Nanobody design against a bacterial anti-anti-sigma factor

Target, a bacterial anti-anti-sigma factor: MGVPLIEHDRYLLVPIQSRLTDTELSELRAALLRWVREQHPRGVMIDVTLLDVLDAYAVRTLSDVGHWARLGGAPTVVVGIRSEVAQAMDRFGLAFEEVATAPNWAEGLRVLAESA

Starting nanobody, numbered sequentially along the chain: DVQLVESGGGLVNPGGSLRLSCAASGRSISNYIVGWFRQAPGKEREFVVAILPGGLTFDAVSLEGRFTISRDNAKNTVYLQINSLRPEDTAVYYCASMKVSNGQVVNSKKDYDYWGQGTLVTVSS

In silico complex, binder last:
Amino acid sequence: MGVPLIEHDRYLLVPIQSRLTDTELSELRAALLRWVREQHPRGVMIDVTLLDVLDAYAVRTLSDVGHWARLGGAPTVVVGIRSEVAQAMDRFGLAFEEVATAPNWAEGLRVLAESA
Amino acid sequence: DVQLVESGGGLVNPGGSLRLSCAASGRSISNYIVGWFRQAPGKEREFVVAILPGGLTFDAVSLEGRFTISRDNAKNTVYLQINSLRPEDTAVYYCASMKVSNGQVVNSKKDYDYWGQGTLVTVSS
Repeated sequence: MGVPLIEHDRYLLVPIQSRLTDTELSELRAALLRWVREQHPRGVMIDVTLLDVLDAYAVRTLSDVGHWARLGGAPTVVVGIRSEVAQAMDRFGLAFEEVATAPNWAEGLRVLAESA
Repeated sequence: DVQLVESGGGLVNPGGSLRLSCAASGRSISNYIVGWFRQAPGKEREFVVAILPGGLTFDAVSLEGRFTISRDNAKNTVYLQINSLRPEDTAVYYCASMKVSNGQVVNSKKDYDYWGQGTLVTVSS
């Protein structure tokens, strides 16, 4: 299933609705970074609320998006990491690096607004 | 192809409520993004609210949460509940849909493939 985008107040909102394959994650990364380069959003918010697992490739890929988007002028935040997913990430030594996290959209938007 | 038919529009008093229906035919819309847009006289068609296949919804912030979308896949129908109606809500309301793909913008009318004919909502001033 593809990942649709939402443009809100020059922010790019990215709701991931289901677990993505490694190929789909790579394609999402390329699409997001192209959009940042071409549209210059105020920031990027990636919503993972509907995901029940985040494996190493997903965490690395989304962190890469945050790194390169920031260099392109768009701070990035990941929102909606469920507590059970966060606990599993801790057990496997996974953490989002070079990208901020927040519990929900409202807090995510505040984070992005403060980073601008 | 997907065909969309809106219904439920009419004349309402300020502060009232109204439920619009968007009946789909031709294909199941369970895997489609469905959005509501509206066009007031003399204005461009603007985004109101959308629902994604996974059930996530997004509404225009300016509407202050007064517009709620829901989906009944068994009836192949999407609903728009409008509460606390105001005269500025007077518009033709359109249902639109698109199959999910990468990079579509949910709140941009440009990416929607299928549109209904619209249903008029008039809020007395």

All structures and effects on binding described here are computed, and none has been tested experimentally.

Variant 1. The binder takes L52->P and F58->L in CDR2 and V105->I in CDR3, and shows poorer predicted binding than the starting design. Originally, binder L52 rests against target P4, P15 and Q17, and F58 against target I6, P15 and W105, while binder V105 only grazes the target. The variant cannot be placed reliably, so there are no new contacts to compare. Proline may distort the loop and leucine gives up an aromatic surface, but the mutations cannot be judged separately. The starting design remains the incumbent, the best design so far.

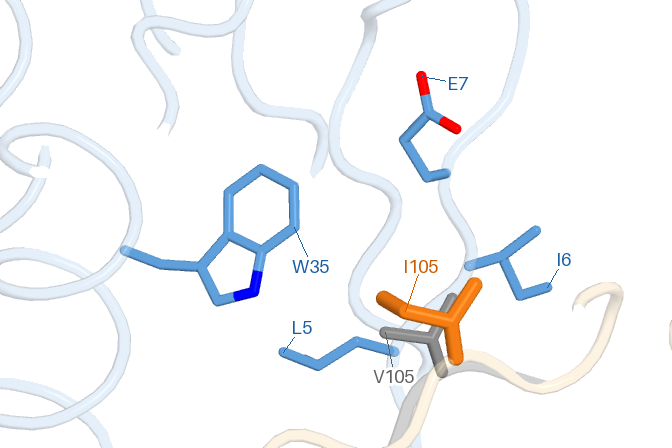
Binder V105->I beside target L5, I6, E7 and W35, with the old side chain gray, the new one orange and target residues blue. Throughout, dashed lines are the polar contacts of just the one model drawn; the discussion ignores those that don't recur across predictions.

Variant 2. According to the structural model, L52->W in CDR2 increases binding to the target. Tryptophan keeps leucine's contacts with target P15 and Q17 and trades P4 for I6. Elsewhere, binder F58 loses touch with target P15, and binder V106 with target P4 and I6. A gain despite these losses suggests that the broad indole ring covers this largely nonpolar patch better than leucine does. W52 is carried forward.

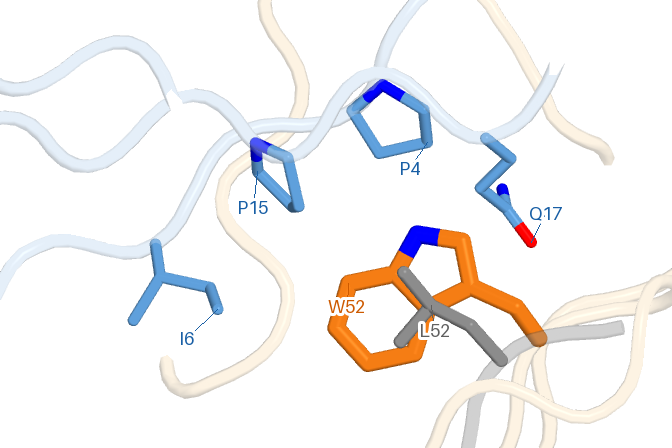
Binder L52->W with target P4, I6, P15 and Q17.

Variant 3. With Y32->D in CDR1, the binder is predicted to perform like the incumbent. Neither tyrosine nor aspartate makes lasting contact with the target, which probably explains why exchanging a ring for a negative charge matters so little. Y32 stays.

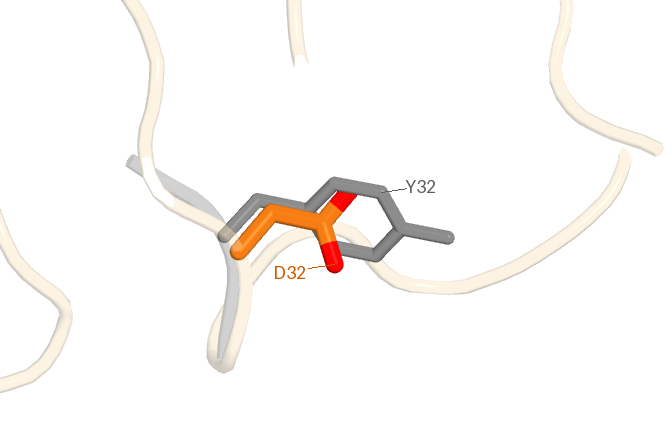
Binder Y32->D, with no target residue near enough to be drawn.

Variant 4. I33->M, also in CDR1, appears in the model to have no effect on binding. Both side chains lie against target P4, and binder V106 regains contact with target I6 without evident benefit. Branched isoleucine and flexible methionine seem to supply this small hydrophobic contact equally well. The incumbent keeps I33.

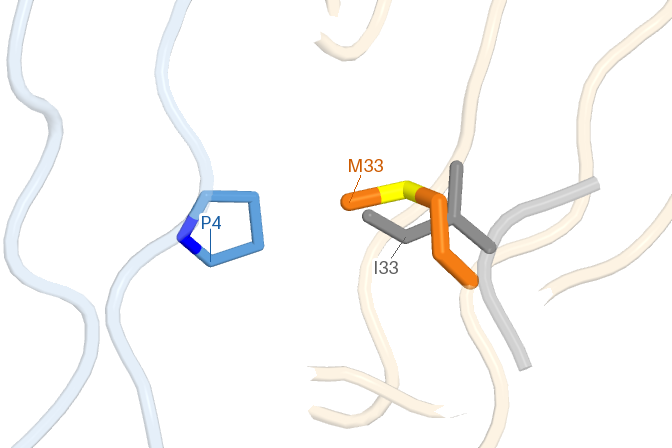
Binder I33->M next to target P4.

Variant 5. When L56->W is introduced into the incumbent's CDR2, predicted binding is greatly improved. Leucine already touches target P15 and Q17, and tryptophan keeps both while extending to target I6. The larger ring probably buries more of the same surface that binder W52 covers. Because this mutation comes alone, the gain can be assigned to it, and the new incumbent carries both tryptophans.

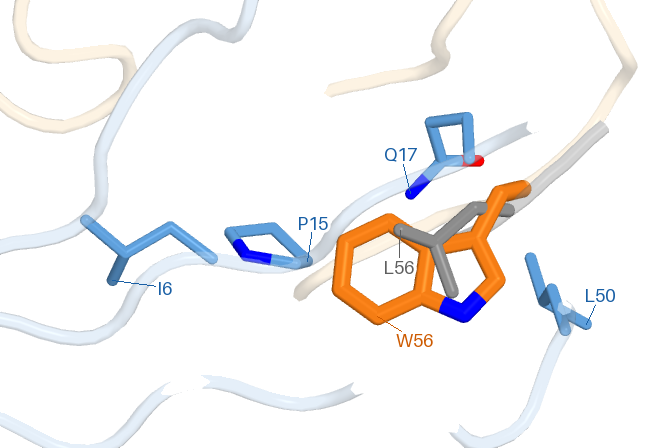
Binder L56->W among target I6, P15, Q17 and L50.

Variant 6. The variant combining V100->N, Q104->T and N107->T in CDR3 shows poorer computed binding. Binder V100 touches target G2 and P4, whereas N100 touches M1 and P4 and forms a backbone-to-backbone hydrogen bond with G2. The threonines preserve the existing bonds, from binder position 104 to the backbone of target L5 and from 107 to that of target E7. Binder F58 also picks up target H8. These contacts do not explain the decline, and the incumbent stands.

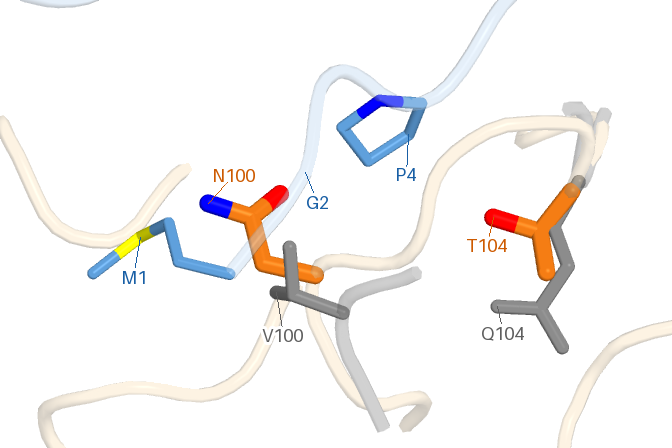
Binder V100->N and Q104->T, with target M1, G2 and P4.

Variant 7. According to the structural model, F58->Y in CDR2 together with V100->G and G103->N in CDR3 greatly increases binding. Binder Y58 keeps phenylalanine's contacts with target I6 and W105. G100 exchanges valine's packing for a backbone hydrogen bond with target G2. Where G103 only skimmed the surface, N103 lies against target A31 and W35 and hydrogen-bonds to the A31 backbone. Nearby, binder P53, N102 and V106 gain target M1, A31 and P4 respectively, while binder V61 loses target H8 and N102 loses G2.

A plausible reading is that CDR3 now holds the target's helix as well as its N-terminal segment. The G2 bond also formed in variant 6, so it does not guarantee a gain. No mutation can take sole credit, and all three enter the incumbent.

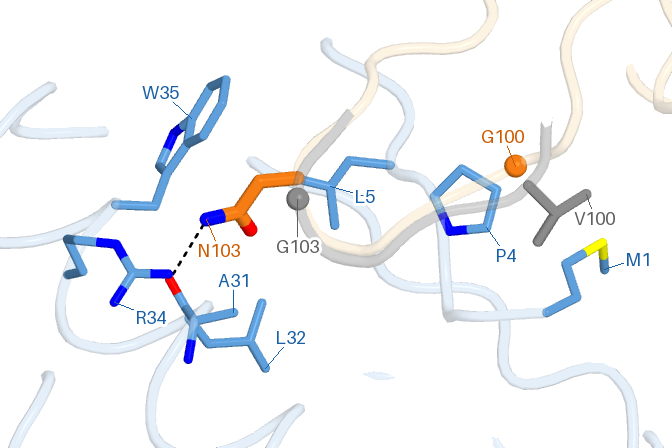
Binder G103->N and V100->G, with target M1, P4, L5, A31, L32, R34 and W35.

Variant 8. With N107->K in CDR3, the binder is predicted to fall far short of the incumbent. Binder N107 sits against target I6 and hydrogen-bonds to the backbone of E7. With lysine, the model finds no trustworthy arrangement of the complex. Threonine kept that bond in variant 6, so the site may suit a short polar group better than a long charged one, even with acidic target residues nearby. N107 is retained.

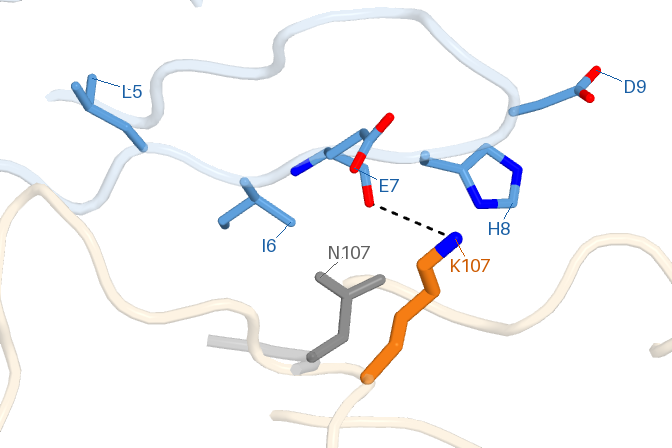
Binder N107->K alongside target L5, I6, E7, H8 and D9.

Variant 9. W52->L in CDR2, with S101->T and Q104->H in CDR3, appears in the model to impair binding severely. Binder L52 returns to target P4, P15 and Q17 and gives up I6. Position 101 remains marginal, and H104 keeps the backbone bond with target L5. Binder W56 loses target Q17, G100 loses its bond with target G2, and N107 loses target I6. New contacts from binder Y58 to target H8 and from V106 to I6 do not compensate. Removing W52 is a likely contributor, given variant 2, though the other mutations may share the cost. None is kept.

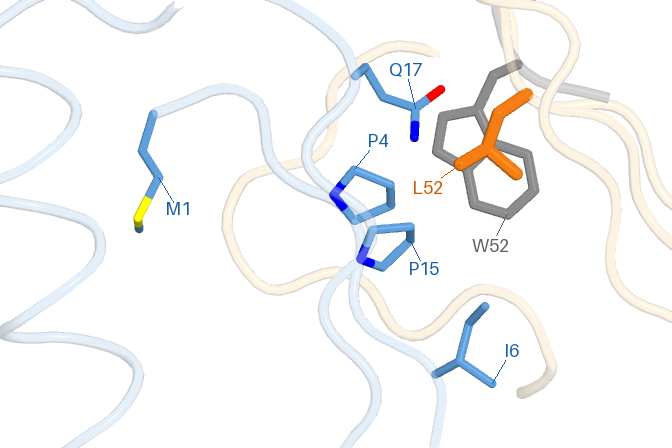
Binder W52->L with target M1, P4, I6, P15 and Q17.

Variant 10. When N102->S is introduced into the incumbent's CDR3, predicted binding is sharply weakened. Binder N102 does two jobs, hydrogen-bonding to the backbone of target V3 and leaning on L28 and A31 in the target's helix. Serine merely brushes target G2 and V3, and although it is polar, it seems too short for either job. Binder V61 and V105 gain contacts with target H8 and L5, but the incumbent stays ahead.

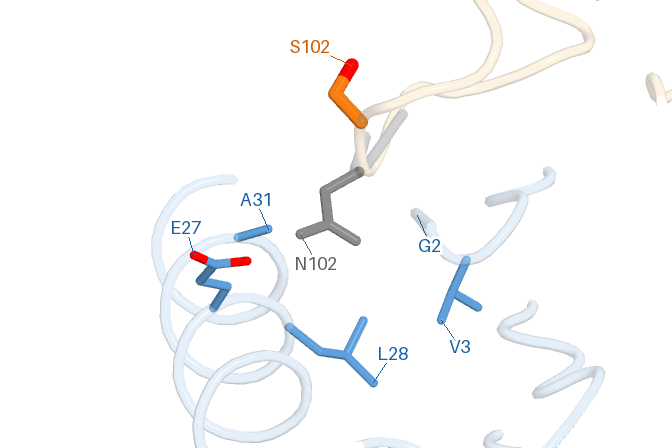
Binder N102->S near target G2, V3, E27, L28 and A31.

Variant 11. The V106->F variant, another CDR3 change, shows much poorer predicted binding. Binder V106 rests on target P4 while its backbone pairs with that of target L5. With phenylalanine, the binder's placement becomes uncertain. Backbone pairing holds the chains close, so there may be no room for a ring here, unlike at binder positions 52 and 56. V106 stays.

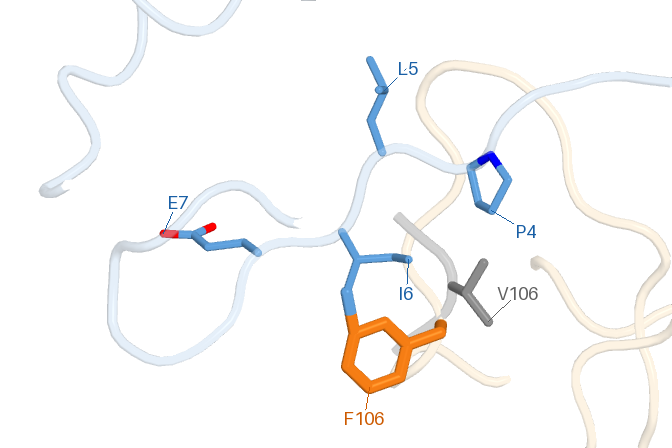
Binder V106->F with target P4, L5, I6 and E7.

Variant 12. According to the structural model, N102->L decreases binding. Leucine keeps the contacts with target L28 and A31 and adds E27, but its side chain cannot hydrogen-bond to the V3 backbone. Elsewhere, binder I33 reaches target M1 and Y58 bonds to target H8. The loss is smaller than with serine, which suggests that packing against the helix provides part of asparagine's value and the hydrogen bond provides more on top. The incumbent keeps N102.

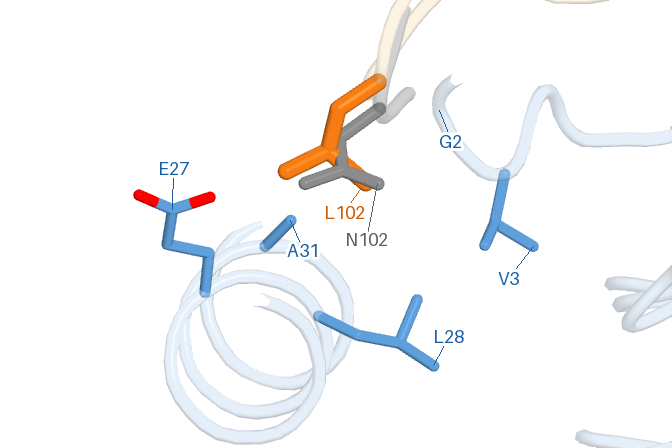
Binder N102->L near target G2, V3, E27, L28 and A31.

Variant 13. With G100->T, V106->P and N107->G in CDR3, the binder is predicted to underperform the incumbent by a wide margin. The original residues hydrogen-bond to the backbones of target G2, L5 and E7 respectively, and the variant has no dependable binding geometry. Proline lacks the amide hydrogen used in backbone pairing, glycine removes the side chain at 107, and threonine restricts the backbone at 100. Any of these could contribute, and none is adopted.

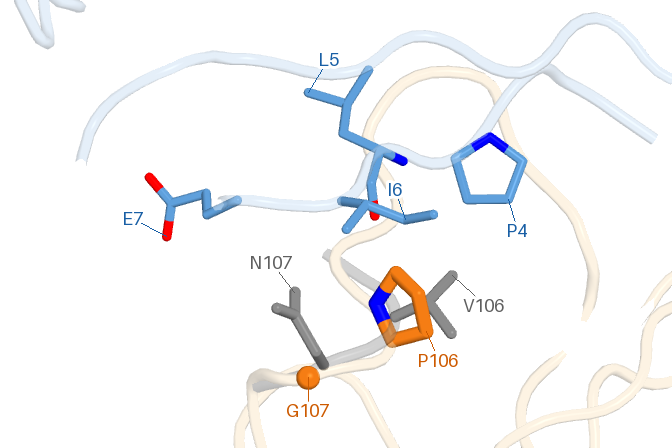
Binder V106->P and N107->G laid onto the earlier design's pose, with target P4, L5, I6 and E7.

Variant 14. W56->I in CDR2, with N102->D and N103->D in CDR3, appears in the model to impair binding greatly. In the incumbent, binder W56 spans target I6, P15, Q17, L50 and W105, and the asparagines bond to the backbones of target V3 and A31. The variant's position on the target is unresolved. Isoleucine offers less surface, while aspartate resembles asparagine in shape but carries a charge and loses the side-chain hydrogen-bond donor. These possible costs cannot be separated, and the incumbent is unchanged.

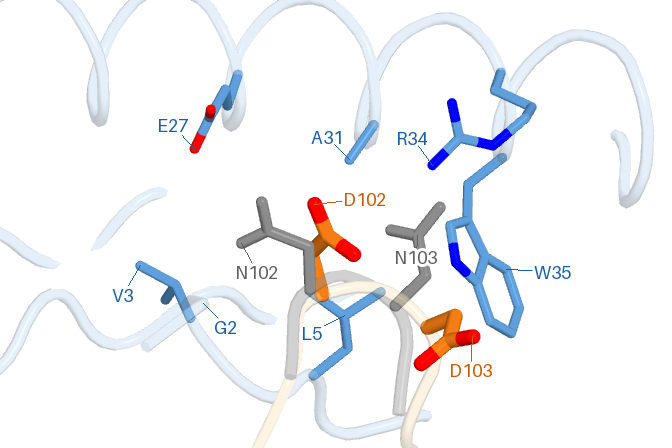
Binder N102->D and N103->D, with target G2, V3, L5, E27, A31, R34 and W35.

Variant 15. When Y58->F in CDR2 and G100->L and S101->R in CDR3 are introduced into the incumbent, predicted binding is greatly weakened. Binder F58 still meets target I6 and W105 and adds L13, and R101 stays peripheral, like serine. L100 touches target P4 but loses the backbone bond with G2. Binder P53, N102 and N107 lose their packing against target M1, A31 and I6 respectively, while V61 regains target H8. Bulk at 100 may displace the loop, although this variant does not isolate that effect. The mutations are dropped.

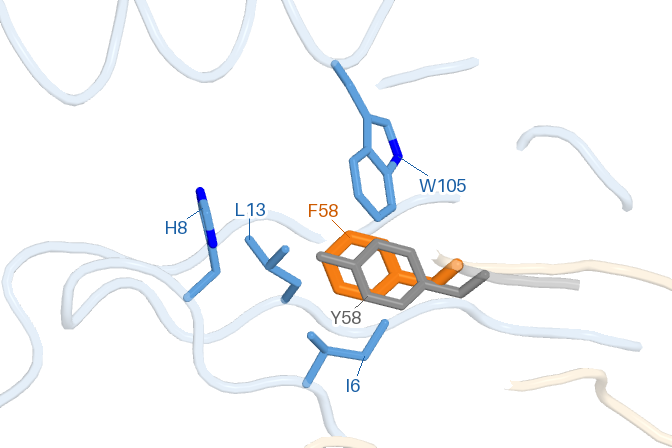
Binder Y58->F with target I6, H8, L13 and W105.

The best design overall is variant 7, carrying L52->W, L56->W, F58->Y, V100->G and G103->N. Its interface is modeled with confidence, and it is predicted to bind far better than the starting nanobody.

Final sequence: DVQLVESGGGLVNPGGSLRLSCAASGRSISNYIVGWFRQAPGKEREFVVAIWPGGWTYDAVSLEGRFTISRDNAKNTVYLQINSLRPEDTAVYYCASMKGSNNQVVNSKKDYDYWGQGTLVTVSS

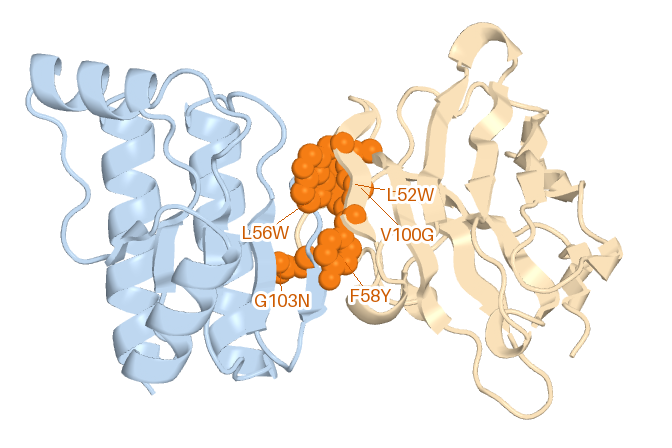
The whole final complex, with the target pale blue, the binder pale orange and side chains that differ from the start as orange spheres.

On this target, the predictions favor aromatic CDR2 side chains over the patch formed by target I6, P15, Q17, L50 and W105. Tryptophans at binder 52 and 56 have the clearest support, with a ring at 58 beside them.

In CDR3, they favor a chain running close along the target's N-terminal segment, with binder G100, Q104, V106 and N107 bonding to the backbones of target G2, L5 and E7. Compact valine suits 106, and short, polar asparagine suits 107. Asparagines at binder 102 and 103 combine backbone hydrogen bonds with packing on the target's helix, though only 102 is tested alone, and G100 likewise arrives in combination. Binder 32 and 33 tolerate the changes tried.

The predictions argue against serine or leucine at 102, phenylalanine at 106 and lysine at 107. With less certainty, because the mutations come in groups, they also disfavor larger residues at 100, proline at 52 or 106, and aspartates at 102 and 103.